The target is a replication initiation protein from Lactobacillales.

Target sequence: MKNKKAELAIKDLLARQDYLVVQGNDLAKSFGGLKSFEQRVLDYCFSYVRKDSKLDDEYEVSALEIIKHFNLNTSGDSYTRIAKAFKKLNENTALYLPIVENGVSGILMTQLFSRIKFLENGVVRFKFSEDAAPLVFDLKEHFYSFRLNELSRINGKYSLIMLKLWESHRRGREKYTTISADLESWQSWFLGKDSRMPAGQFFQKVITRSIEELEEKIACEFFVTTQKRGRKVVGYEIMITDTSI

Starting binder: MSRIERLTRQGKELIQEIKNSDKSKAEKQGLAIILALFFQSRFLPDGDPESIKAFRNLAAYFFSEVQ

Predicted structure:
């Protein structure tokens, strides 16, 4: 069952990776080849994993969506930069995973992505490898902090502000968060000090639009109570429910 | 709370959830590897020495917790 030469070969392979299961912070050398932009694109890919994701799922994203998300110009240079980032992700995310098969310990040598397609119409398609996908899905399904990482897919400016308000008022993993404030406070948080809208326009274009995107992309529900004095809107109470709990 | 402090807190909470789960040792170690990739992408977009040091400390913590 045990072979001392095989054990040493496995330990040597793990030590060559900058990550070693038994030796701490020897994270994979292949990941050290990624630059800041490629790492942001990797985070964006992780954001596409859903609760109902399956091993064979192929994810689709437009390069234009990525360009907009990172505030790049819509030039051929930006498309080339994204294509090169996916090339580097394909080349630099080899995985060395410890395994046990039929009681025998070993190393699985695999990669994070099984394939990446960059198409002439600007569509990018990618799949996680058969070996990596279960770990990514398990992280998402069983661990609450992974939901916050889906934020990289939120496009709306007001949606990001609403999400930051939720984060700032929330304590830990509580299911319910309530934010109550007057109209001036709500408008200051979203529009800053120099800009105001009529209350109806603010509700429709800011509050409703942000809630729609968040409910679409994150497991959450918003319940808005409009606070009035006569016919005049004076504030909102918004209860936010984390439906992933 | 700074960005580095928030990310470090989130990472430490998540590795504790992994550590305390019913997963096998090999599964926890695999999850720690993927978690480190995820946090690397969040620390290193800035590329400054303080962020790099904070990530390496956090990754070392991940791996020590699932040994």
């Amino acid at each position: 069952m045990k072979n001392k030469k095989a054990e040493l070969a496995i330990k040597d392979l793990l030590a060559r990776q900058d990550y070693l299961v038994v030796q701490g912070n020897d994270l994979a050398k292949s990941f050290g080849g990624l630059k800041s932009f490629e790492q942001r694109v990797l985070d964006y890919c992780f954001s596409y994993v859903r609760k109902d994701s399956k091993l064979d799922d192929e994810y689709e994203v437009s390069a234009l969506e990525i360009i907009k998300h990172f505030n790049l110009n819509t030039s051929g240079d930006s498309y080339t930069r994204i294509a090169k980032a996916f090339k580097k992700l394909n080349e630099n995310t080899a995985l060395y995973l410890p395994i046990v098969e039929n009681g025998v310990s070993g190393i699985l040598m695999t990669q994070l992505f099984s394939r990446i397609k960059f198409l002439e119409n600007g569509v990018v398609r990618f799949k996680f490898s058969e070996d990596a996908a279960p770990l990514v899905f398990d992280l998402k399904e069983h661990f609450y902090s992974f939901r916050l990482n889906e934020l990289s897919r939120i496009n709306g400016k007001y949606s990001l502000i609403m999400l930051k308000l939720w984060e700032s008022h929330r304590r830990g993993r509580e299911k319910y968060t309530t934010i109550s404030a007057d109209l001036e406070s709500w408008q200051s948080w979203f529009l800053g000090k120099d800009s105001r809208m009529p209350a109806g326009q603010f509700f429709q274009k800011v509050i409703t639009r942000s809630i729609e995107e968040l409910e679409e992309k994150i497991a959450c529900e918003f319940f808005v109570t409009t606070q009035k004095r006569g016919r005049k809107v004076v504030g909102y109470e918004i209860m936010i429910t984390d439906t992933s709990i | 709370m700074s960005r580095i402090e928030r990310l470090t807190r989130q990472g430490k909470e998540l590795i504790q959830e992994i550590k305390n789960s019913d997963k096998s040792k090999a599964e926890k170690q695999g999850l720690a590897i993927i978690l480190a990739l995820f946090f690397q992408s969040r620390f290193l977009p800035d590329g400054d020495p303080e962020s790099i040091k904070a990530f390496r400390n956090l990754a070392a913590y991940f791996f020590s917790e699932v040994q």

All structures and binding outcomes described here come from computation, with no experimental measurement behind them.

## Mutant 1: I33Q + G47D

I33Q + G47D is predicted to diminish binding, so the starting design remains the parent. In binder helix 2, Ile33 rests against target Tyr19 and Leu97. Glutamine trades that packing for hydrogen bonds to target Gln17 and the Tyr96 backbone, which may not repay the cost of shedding water. The new loop residue Asp47 only grazes target Ser36. The binder also moves, and its Leu37 leaves target Phe46.

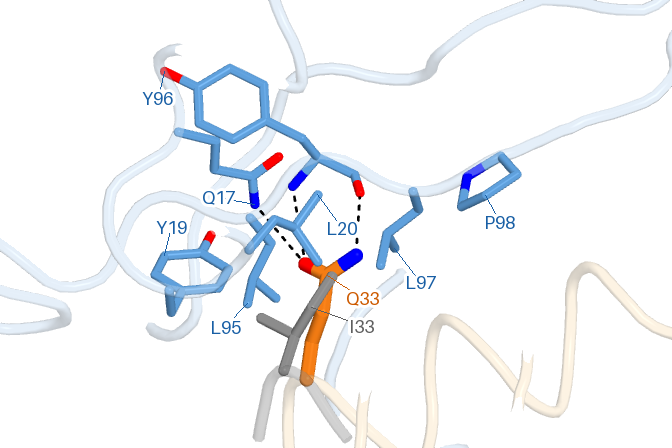
I33Q, with the old side chain gray, the new one orange, and target residues including Gln17, Tyr19 and Leu97 blue. Throughout, dashed lines are the polar contacts of just the one model drawn; a bond that most other predictions lack is treated as absent in the text.

## Mutant 2: F38M + I52A

F38M + I52A is superior by the score and becomes the parent. In binder helix 2, Phe38 meets target Phe46 and Asn149; methionine keeps Phe46 and reaches Val136, Leu139 and Phe146. Its flexible chain plausibly fits this hydrophobic patch better than a rigid ring. In helix 3, Ala52 gains a contact with target Leu27 that isoleucine lacks, so either mutation may contribute.

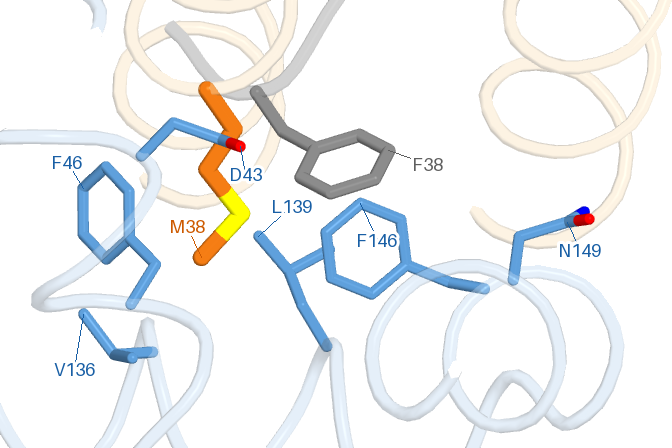
F38M among target Phe46, Val136, Leu139 and Phe146.

## Mutant 3: L31P + L37V

By the score, L31P + L37V is inferior to the parent. Both helix 2 positions lose contacts: Pro31 retains target Leu135 but gives up Asp138 and Leu139, while the shorter Val37 retains target Phe31 and Phe46 but misses Leu42. Proline may also strain the helix. New hydrogen bonds from binder Gln40 and Arg42 apparently cannot compensate.

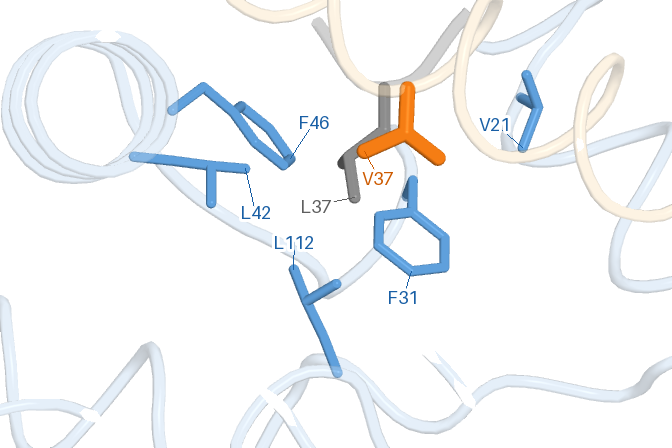
L37V beside target Phe31, Leu42 and Phe46.

## Mutant 4: E13P + E17K

The helix 1 pair E13P + E17K is predicted to diminish binding. Lys17 stays against target Phe143 but lacks glutamate's hydrogen bond to Ser145. Binder Glu13 has only a faint contact to lose, with target Lys164, so proline's cost may lie in distorting the helix. The binder repositions, separating its Ile33 from target Leu97.

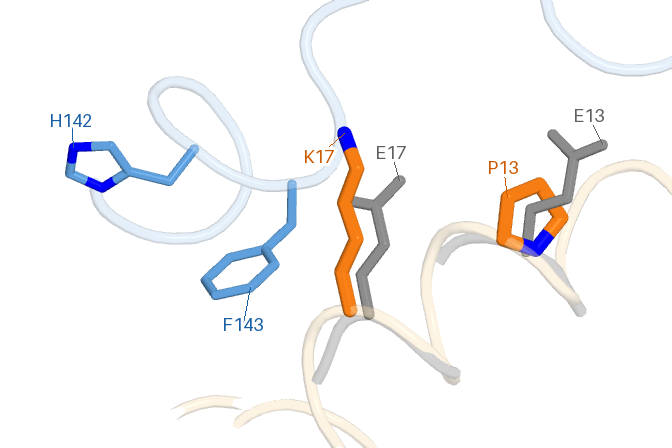
E13P + E17K near target His142 and Phe143, with the old binder overlaid on the new pose.

## Mutant 5: L14Q + A59I

With L14Q + A59I, the design is inferior by the score. Gln14 in helix 1 touches target Phe146 as leucine does, though a polar amide is probably a poorer partner for the ring. In helix 3, Ala59 brushes target Val21, whereas Ile59 meets Leu27. As the binder moves, its Leu37 loses target Leu42 and Phe46, which may outweigh that gain.

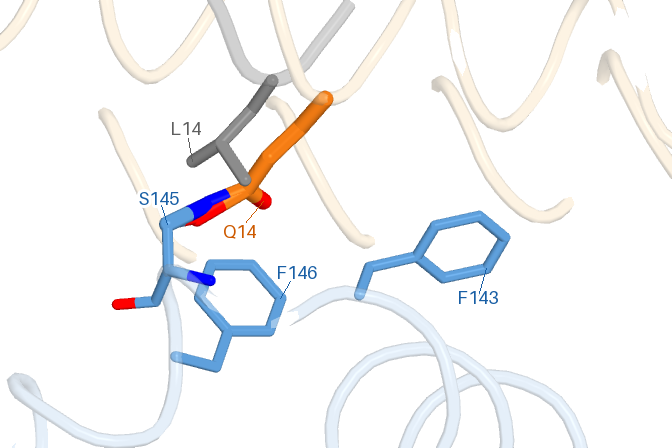
L14Q beside target Phe143, Ser145 and Phe146.

## Mutant 6: A26F + I34F

A26F + I34F is predicted to diminish binding sharply. In helix 2, position 26 exchanges target Ile99 for Pro98 and Val100, while Phe34 adds target Phe46 and Leu112 but loses Leu139. Its neighbours suffer: binder Leu37 loses target Leu42 and Phe46, and binder Met38 loses target Val136. The bulky rings may wedge the helix out of its seat.

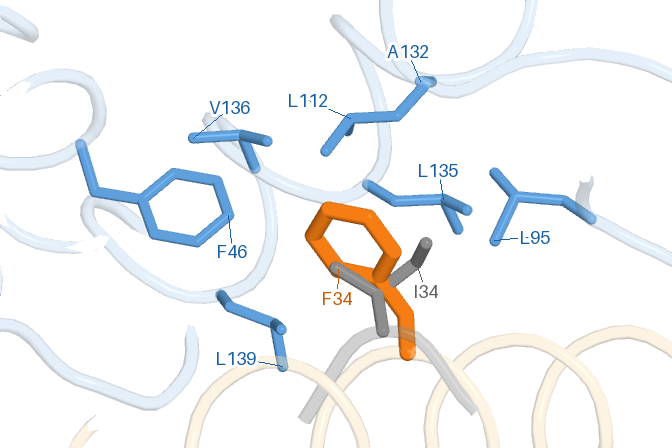
I34F among target Phe46, Leu95, Leu112, Leu135 and Val136.

## Mutant 7: I34V + M38I

The score rates I34V + M38I inferior to the parent. Binder Val34 keeps target Leu135 and Leu139 but no longer reaches Leu95 or Val136. Of methionine's target partners, Ile38 retains only Phe46. A side chain branched near the backbone probably lacks the reach needed at 38, although this pair cannot apportion the blame.

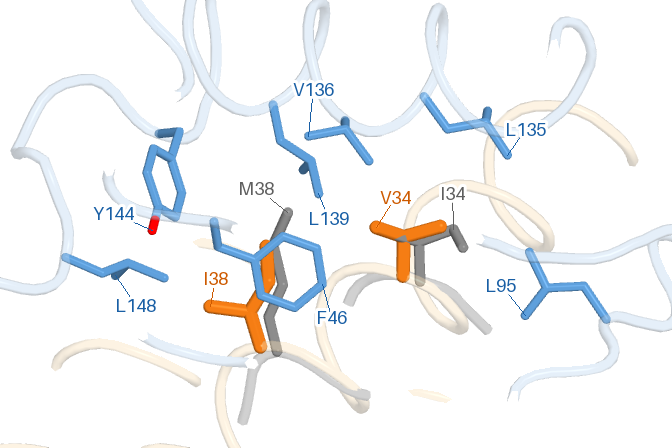
I34V + M38I facing target Phe46, Leu95, Leu135, Val136 and Leu139.

## Mutant 8: P45Y + Q67H

P45Y + Q67H is far inferior by the score. The binder's loop residue Pro45 only skims target Ser36, whereas tyrosine lies against Arg40, Asp43, Phe70 and Ser152. Neither residue at the binder's last position engages the target consistently. The added contacts do not explain the drop; accommodating tyrosine may be what displaces the binder and takes its Ile33 off target Leu97.

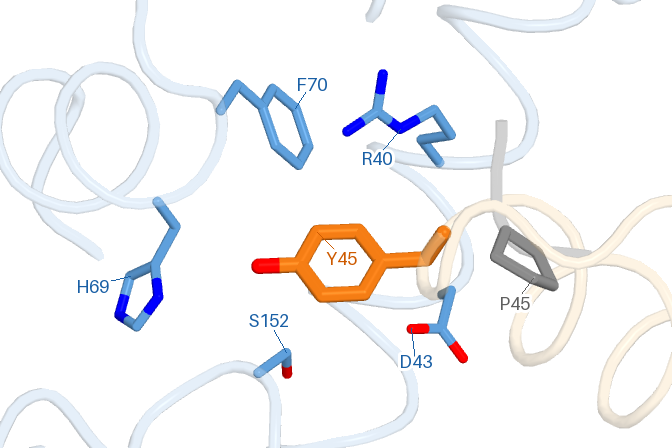
P45Y near target Arg40, Asp43, Phe70 and Ser152, with the old binder overlaid on the new pose.

## Mutant 9: L14I + P45G

L14I + P45G is predicted to boost binding and replaces mutant 2 as the parent. Binder position 14 stays hydrophobic but switches from target Phe146 to Phe143. Gly45 lightly touches target Gln39 and Arg40 as well as Ser36. The binder settles differently, and its Gln40 gains a hydrogen bond to target Gln39. A more flexible loop may permit this, but neither mutation is tested alone.

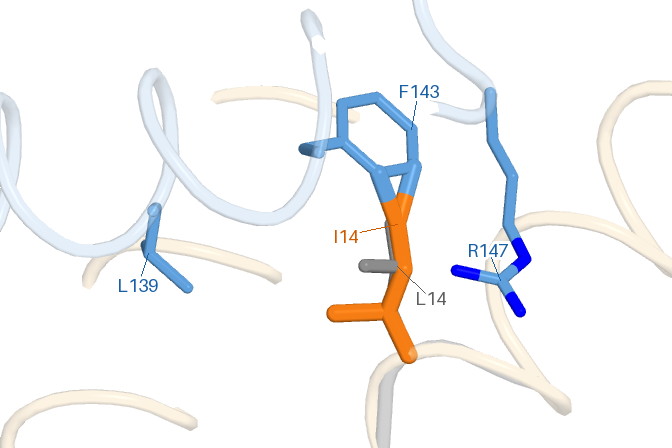
L14I near target Leu139, Phe143 and Arg147, with the old binder overlaid on the new pose.

## Mutant 10: G30A + L37M

G30A + L37M leaves predicted binding about the same, and the parent stays. In helix 2, alanine's methyl firms up glycine's faint contacts with target Leu97 and Leu135. Met37 keeps target Phe31, Phe46 and Leu112 while swapping Leu42 for Leu95. Losses elsewhere, including binder Leu31 against target Asp138, may offset any gain.

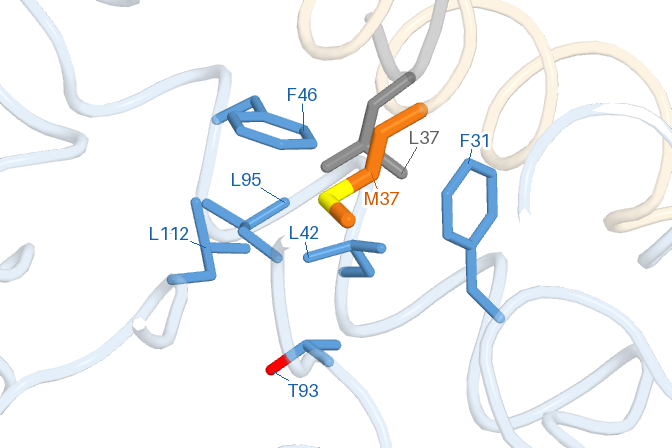
L37M among target Phe31, Leu42, Phe46, Leu95 and Leu112.

## Mutant 11: E13F + G30A + I34V + F55Y

Together, E13F + G30A + I34V + F55Y are predicted to boost binding, and all pass into the new parent. Where binder Glu13 meets target Arg147, Phe13 spreads over Ser145, Phe146 and Asn149. Ala30 again sits against target Leu97 and Leu135, and in the adjusted pose binder Arg6 forms a salt bridge with target Glu221. Val34 gives up target Leu95 and Val136, and Tyr55 in helix 3 loses target Val21, so the gain more plausibly comes from positions 13 and 30.

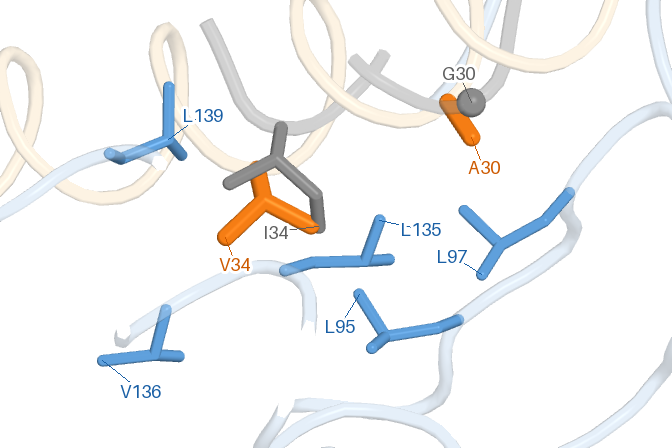
G30A + I34V beside target Leu95, Leu97, Leu135 and Leu139.

## Mutant 12: D46Q + R56W

By the score, D46Q + R56W is level with the parent and is not kept. In helix 3, Arg56 brushes target Leu27, while tryptophan covers Val22, Gln23 and Leu27. In the binder's loop, position 46 loses a faint contact with target Ser36, and Gly45 loses its backbone hydrogen bond to target Arg40. These changes may cancel.

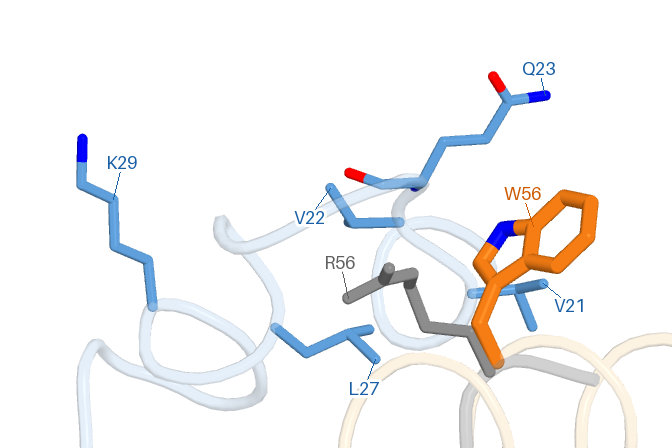
R56W beside target Val22, Gln23 and Leu27.

## Mutant 13: F13E + G45A

F13E + G45A is predicted to diminish binding. Restoring glutamate at binder position 13 removes the ring's contacts with target Ser145, Phe146 and Asn149, and its helix 1 neighbours Arg6, Gln10 and Glu17 also lose interactions. Ala45 leans on target Arg40 in place of glycine's hydrogen bond. The pattern suggests that Phe13 helps seat helix 1.

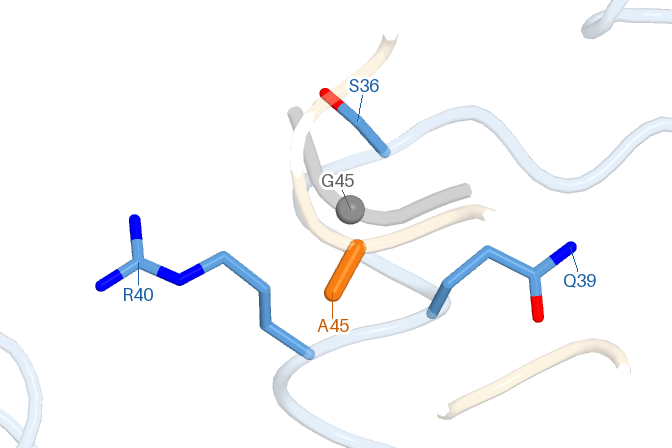
G45A near target Ser36, Gln39 and Arg40.

## Mutant 14: Q10E + F39M + Q40G + G45A

Predicted binding is essentially unchanged by Q10E + F39M + Q40G + G45A, so the parent stands. Glu10 in helix 1 keeps target Phe143 and Phe146, and Met39 in helix 2 keeps Phe143. Gly40 forfeits hydrogen bonds to target Gln39 and the Phe31 backbone, perhaps balanced by new helix 3 contacts with target Val22. Ala45 again meets target Arg40; its tolerance here points to F13E as the likelier liability in mutant 13.

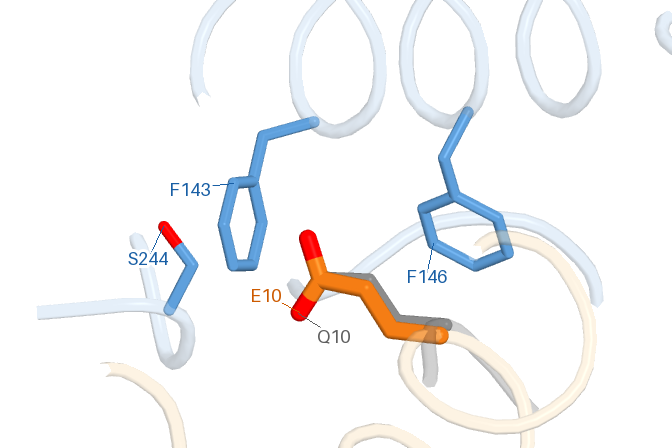
Q10E near target Phe143, Phe146 and Ser244.

## Mutant 15: R9K + K23T + A30G + V34E

R9K + K23T + A30G + V34E is predicted to diminish binding greatly. The mutant cannot be placed reliably on the target, so only the parent's contacts guide us. There, binder Arg9 (helix 1) and Lys23 (loop) form salt bridges with target Glu150 and Asp138, respectively, and Ala30 meets target Leu97 and Leu135. Val34 lies against target Leu135 and Leu139, where burying a charge is probably costly. Losing the Lys23 bridge and the Ala30 methyl may add to the damage.

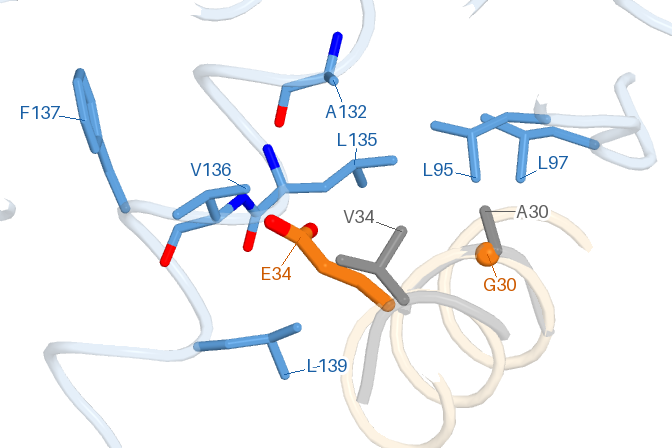
A30G + V34E near target Leu97, Leu135 and Leu139, with the mutant overlaid on the parent's pose.

## Mutant 16: R9K + K23R

R9K + K23R roughly ties with the parent by the score and is not adopted. Binder Lys9 loses the bridge to target Glu150, touches Phe146 and remains near the like-charged Arg153. Arg23 preserves the bridge to target Asp138 and adds a hydrogen bond to His142. R9K alone therefore seems unlikely to explain mutant 15.

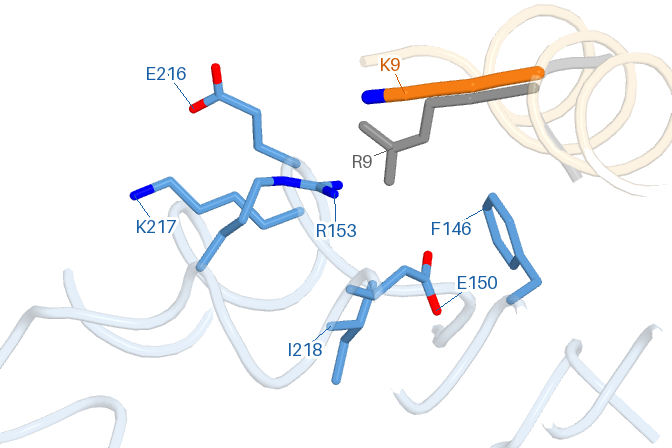
R9K near target Phe146, Glu150 and Arg153.

## The final design and the target's preferences

Mutant 11 is the best design overall, far superior to the start by the score. It carries E13F + L14I + G30A + I34V + F38M + P45G + I52A + F55Y, and its interface is predicted with confidence.

Final binder: MSRIERLTRQGKFIIQEIKNSDKSKAEKQALAIVLALMFQSRFLGDGDPESAKAYRNLAAYFFSEVQ

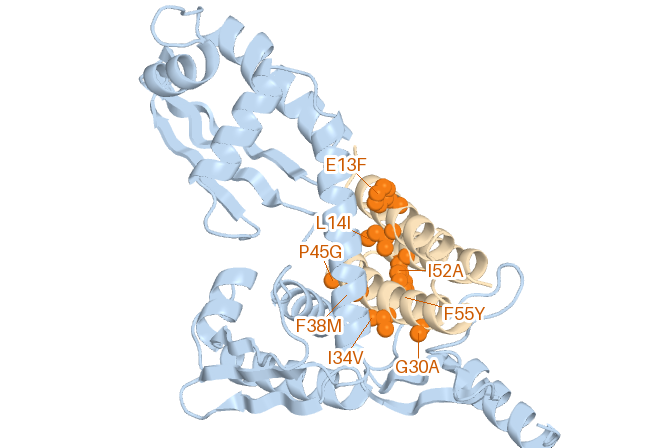
The final complex, with the target pale blue, the binder pale orange and side chains that differ from the start as orange spheres.

The predictions favor a hydrophobic helix 2 with moderately sized side chains at its centre. Binder Ala30 and Ile33 cover target Leu97; Leu31 and Val34 meet target Leu135 and Leu139; and Leu37 and Met38 share target Phe46. Valine or isoleucine suits position 34, leucine or methionine suits 37, and flexible methionine appears best at 38.

On helix 1, they favor an aromatic residue at 13 against target Phe146 and an aliphatic one at 14 against target Phe143. Around this core, the favored designs keep a positive residue at 23 for target Asp138, Arg42 for target Asp43, hydrogen-bonding Glu17, and a small residue at loop position 45.

Because mutations come in groups, individual preferences remain inferences. The predictions argue against prolines within the contacting helices, polar or charged residues at 14, 33 and 34, and bulky rings at 26, 34 or 45. Extra contacts seem worth having only when the hydrophobic face of helix 2 stays seated.